# Fitting a nanobody to phosphoribosyl-ATP pyrophosphatase

A proline, the second of two in a short loop, was the most distinctive residue of this site. A leucine came just before it, a glutamate just after, and helices supplied the rest of the surface. The target was phosphoribosyl-ATP pyrophosphatase from Bacillus cereus, an enzyme of histidine biosynthesis.

Here was the target sequence: MENTFKLLFETIEERKRNPLPESYTNYLFSKGEDKILKKIGEECTEVIIASKNNDKEELVKEMVDVLYHCFVLLAEKNIPLEDIMEEVTERNGKLSRVGDRREIDTL

And here was the starting nanobody: EVQLLESGGGEVQPGGSLRLSCAASGFTESPDIMSWYRQAPGKQREWVSTIFDSGIIYYAESVKGRFTISRDNAKNTLYLQMSSLRAEDTAVYYCATAEFRDGTNFGRRPEGYWGQGTLVTVKP

Every structure was computed, and every effect on binding came from a calculated interface score rather than an experiment. Residues were numbered sequentially along each chain, not by an antibody scheme. Each design was built on and compared with the best so far, called the template. The first template, the starting nanobody, could not be placed reliably on the target, so its contacts were unknown.

## 1. F52I and Y58R

The first design replaced two aromatic residues in the binder's CDR2, through F52I and Y58R. It ranked worse and was set aside. Its placement was also uncertain, so contacts offered no explanation, and neither mutation could be blamed alone.

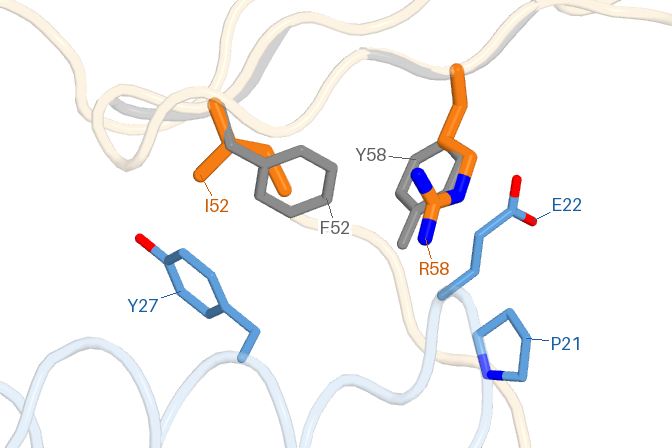
F52I and Y58R near target P21, E22 and Y27, with the old binder laid onto the new pose, old side chains gray, new ones orange and target residues blue. In every panel, a dashed line is a polar contact in that particular model; some don't hold up in repeat predictions, and the text doesn't count them.

## 2. A98G, T104P and N105G

Next came A98G, T104P and N105G, all in CDR3. The combination was predicted to impair binding, and no dependable pose emerged. Glycine loosens a backbone and proline constrains it, so the loop may have changed shape.

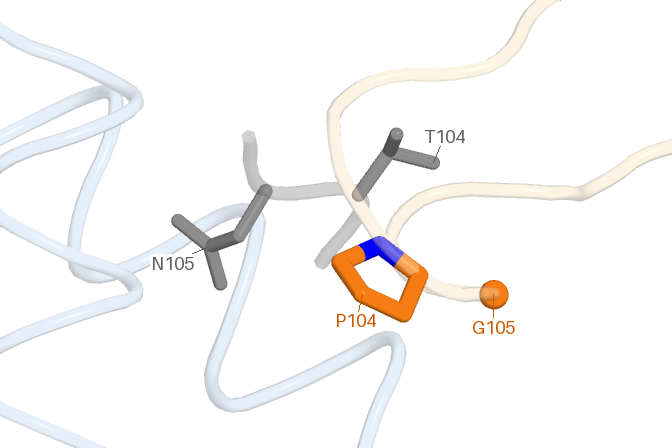
T104P and N105G, with the old binder overlaid on the new pose and no target residue near enough to draw.

## 3. S54N, Y58H and F106W

This design joined S54N and Y58H in CDR2 with F106W in CDR3. It ranked about level with the template, which stayed in place.

It did, however, yield a pose worth reading. Binder N54 hydrogen-bonded to target S30 and rested against K31, while binder H58 lay on target P21. Binder W106 met target L8, V64 and Y68, a hydrophobic patch that plausibly suited a large ring.

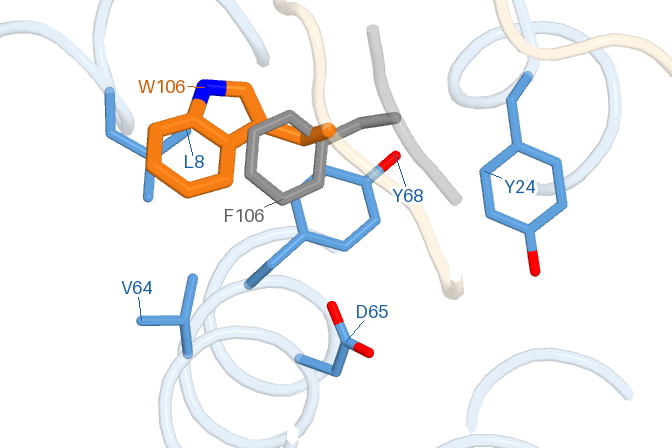
F106W among target L8, Y24, V64, D65 and Y68.

## 4. I33V and F106V

Here two side chains shrank, through I33V in CDR1 and F106V in CDR3. The result was inferior by the score. Lost hydrophobic surface was a possible cause, but there was no trustworthy pose to check it against.

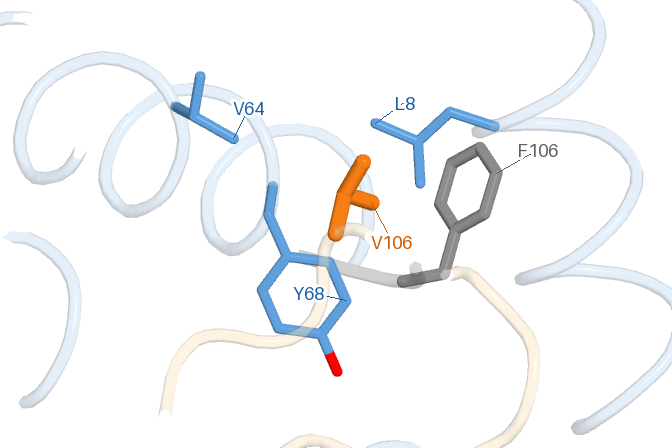
F106V near target L8, V64 and Y68, with the old binder overlaid on the new pose.

## 5. I33Y, I56S and F106L

All three binder loops changed at once, with I33Y in CDR1, I56S in CDR2 and F106L in CDR3. This design ranked worse, and its position remained unresolved. Leucine kept position 106 hydrophobic while removing its ring, though either companion mutation could equally have caused the decline.

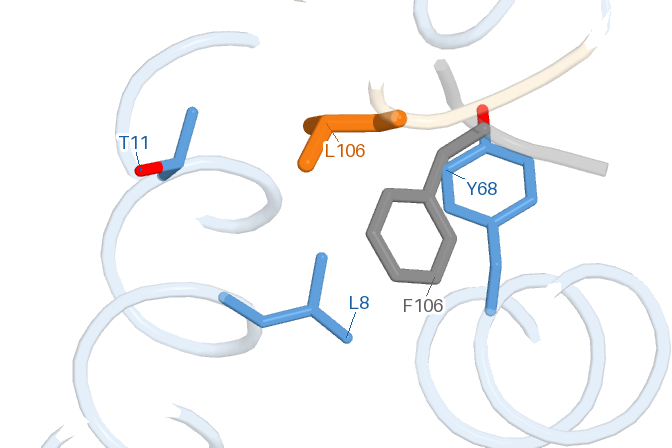
F106L near target L8, T11 and Y68, with the old binder overlaid on the new pose.

## 6. F100Y

F100Y added a hydroxyl to a ring in CDR3. Predicted binding was essentially unchanged, and the mutation was not carried forward. The hydroxyl seemed tolerated, although no contacts could be assigned with confidence.

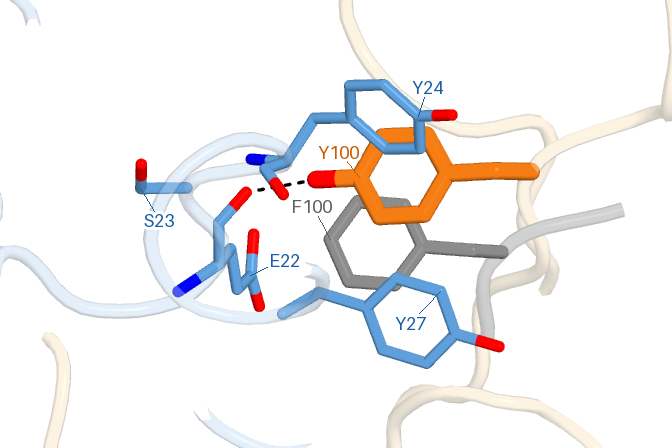
F100Y beside target E22, S23, Y24 and Y27.

## 7. N105G

The CDR3 mutation N105G then appeared by itself. It was inferior by the score, again without a reliable pose. Both designs with glycine here had fallen behind, perhaps because a more flexible loop is costlier to hold in one shape.

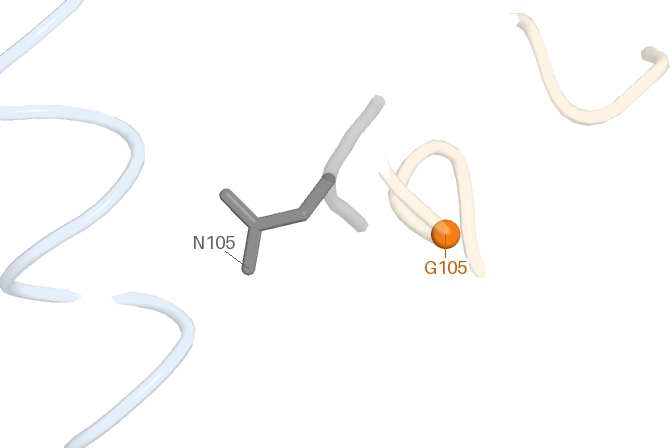
N105G, with the old binder overlaid on the new pose and no target residue within drawing distance.

## 8. F106V

F106V also had a turn alone, exchanging the CDR3 ring for a small branched side chain. It was predicted to impair binding, so the starting nanobody remained the template. The pose was uncertain, but design 3 suggested a reason: valine may have been too short to cover the patch that tryptophan reached.

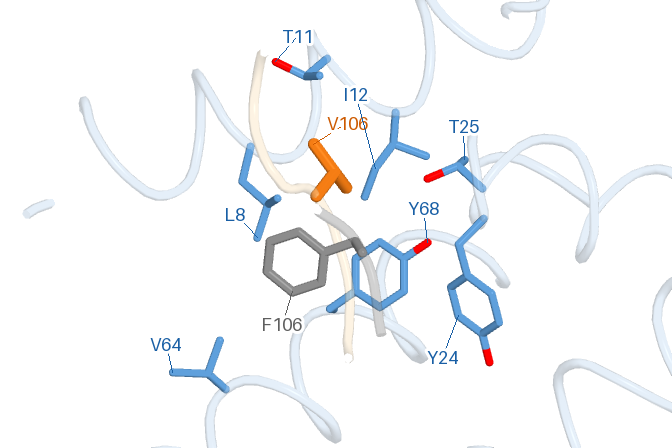
F106V with target L8, T11, I12, Y24, T25, V64 and Y68.

## 9. Y58F

Y58F removed the hydroxyl from a CDR2 tyrosine whose partners were unknown. The design ranked better and became the template.

The binder now had a credible pose, with F58 lying against target P19, L20 and P21. Those side chains are nonpolar, and proline rings stack well against aromatic faces. Phenylalanine probably suited that surface better than the more polar tyrosine. Arginine and histidine had brought no gain here, though both had come with other mutations.

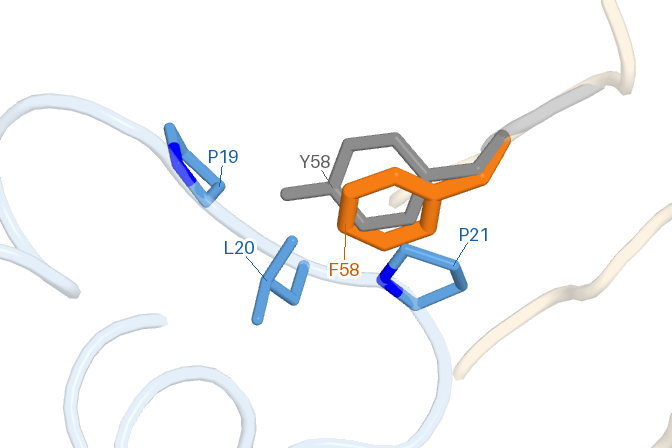
Y58F against target P19, L20 and P21, with the old binder overlaid on the new pose.

## 10. R109F

R109F replaced a CDR3 arginine that leaned on target E22 and formed a salt bridge with it. The design was slightly superior by the score and took over as the template.

Binder F109 made no lasting contact with the target, but elsewhere binder T50 came against target P21. The small gain may therefore have been indirect. The salt bridge was apparently dispensable, as can happen when pairing two charges barely repays the cost of taking them out of water.

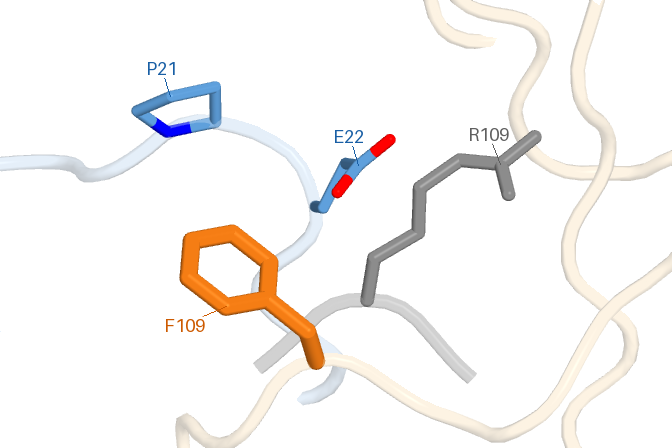
R109F near target P21 and E22.

## 11. T104A and F109R

In CDR3, T104A trimmed a threonine that only grazed target D65, and F109R put arginine back in place of a phenylalanine with no steady partner. The ranking hardly moved, and the template was kept.

Binder R109 recovered its salt bridge to target E22, and A104 still just brushed target D65. Binder F106 gained target Y24 but lost L8, while binder I33 lost target Y27. These gains and losses may have roughly cancelled.

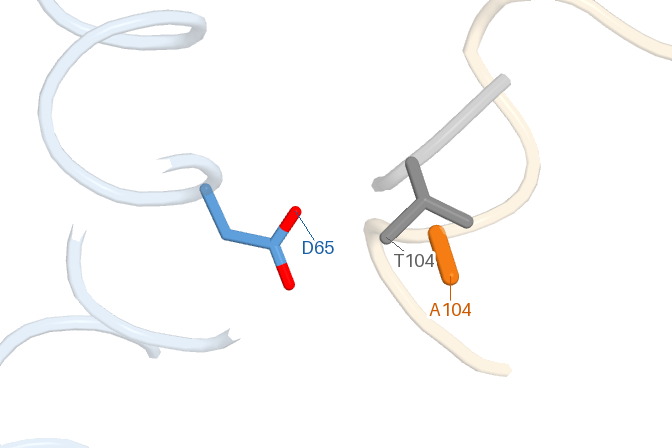
T104A beside target D65.

## 12. I56V, T104A and F109R

The same pair, T104A and F109R, returned with I56V, which shortened a CDR2 residue that scarcely reached target S30. This combination was predicted to improve binding, and all three mutations entered the template.

Binder V56 now sat against target S30. Binder A104 skimmed target Y24 and D65, R109 again paired with target E22, and I33 again lost target Y27. Only I56V separated this design from the previous one, so in this background the gain pointed to valine. The smaller side chain may have let CDR2 settle more closely on the helix.

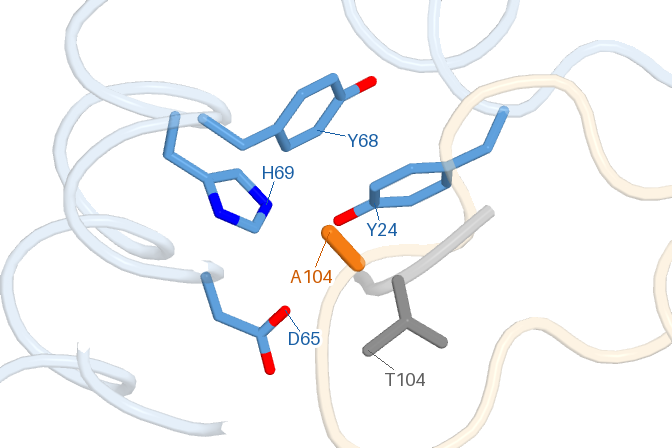
T104A with target Y24, D65, Y68 and H69.

## 13. T50H

T50H put a larger ring where a CDR2 threonine had rested on target P21. The design ranked worse and was dropped.

Binder H50 kept that contact and added a hydrogen bond to the proline's backbone, while binder F100 gained target E22. However, E22 lost its contact with binder I33 and its hydrogen bond to binder S35, and binder F106 left target V64. Histidine's bulk may have shifted the wider interface at a cost the new bond could not repay.

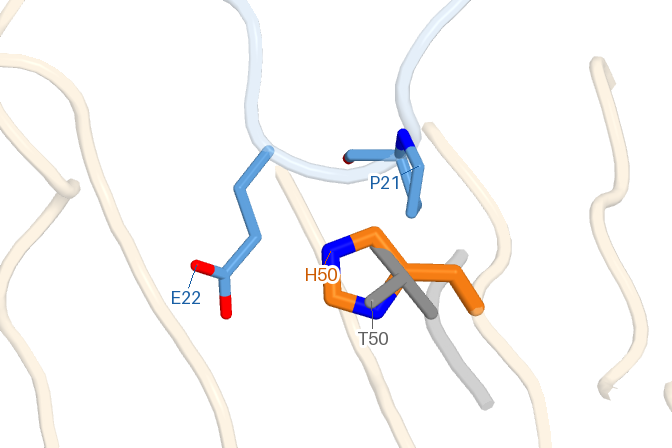
T50H next to target P21 and E22.

## 14. A104T and R109P

In CDR3, A104T restored threonine where alanine had lightly touched target Y24 and D65, and R109P removed the arginine paired with target E22. The design was superior by the score and became the template.

Binder T104 now packed against target Y24. Binder P109 had no steady target contact, and the hydrogen bond from binder S35 to target E22 disappeared. Proline may have stiffened the loop while threonine added packing, but their contributions could not be separated.

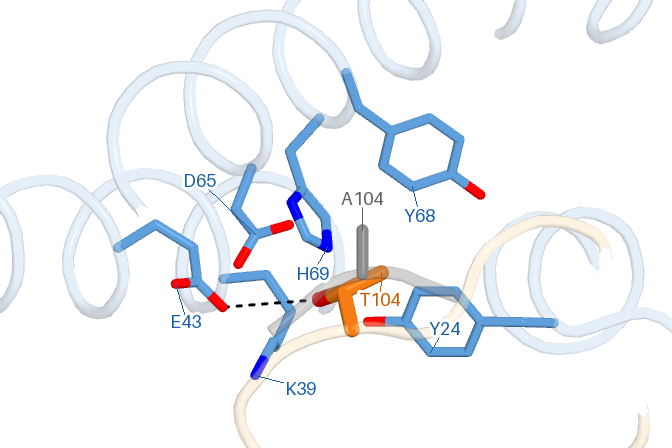
A104T with target Y24, K39, E43, D65, Y68 and H69.

## The resulting nanobody

Design 14 was the best overall, and its sequence was: EVQLLESGGGEVQPGGSLRLSCAASGFTESPDIMSWYRQAPGKQREWVSTIFDSGVIFYAESVKGRFTISRDNAKNTLYLQMSSLRAEDTAVYYCATAEFRDGTNFGRPPEGYWGQGTLVTVKP

It differed from the start by I56V, Y58F and R109P. It ranked far better than the starting nanobody, although its predicted interface was only moderately confident.

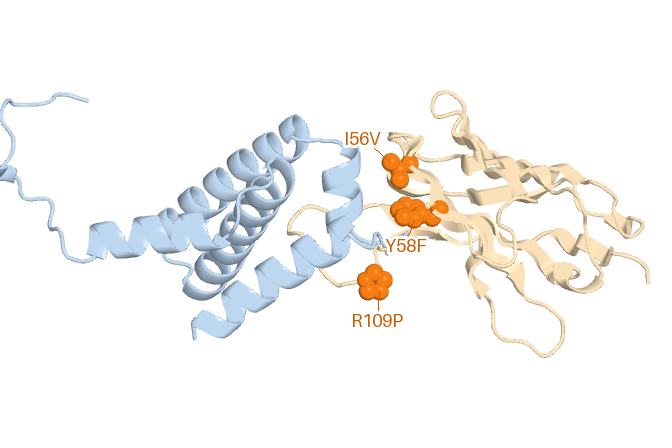
The whole final complex, with the target pale blue, the binder pale orange and side chains that differ from the start as orange spheres.

## What the target wanted

On the target's loop, the predictions favored nonpolar rings. Binder F58 covered target P19 through P21, and binder W47, T50 and F52 also gathered around P21. At binder position 50, compact threonine was preferred to histidine. Target E22 took a hydrogen bond from binder Y37 and contacts from I33 and P110, so it needed no salt bridge, and the best design carried proline at 109.

Along the adjoining helix, the models favored valine over isoleucine at binder position 56, facing target S30. Target Y27 met binder F52 and F100 and hydrogen-bonded to binder D32 and D53. Binder D53 also paired with target K31, and binder S54 hydrogen-bonded to target S30, though these polar contacts were never tested singly. Binder F100 and T104 lay against target Y24.

Finally, the predictions favored a large aromatic residue at binder position 106, over target L8, V64 and Y68. They argued against shrinking that ring, placing glycine beside it at 105, or gaining a local hydrogen bond at the expense of the surrounding fit.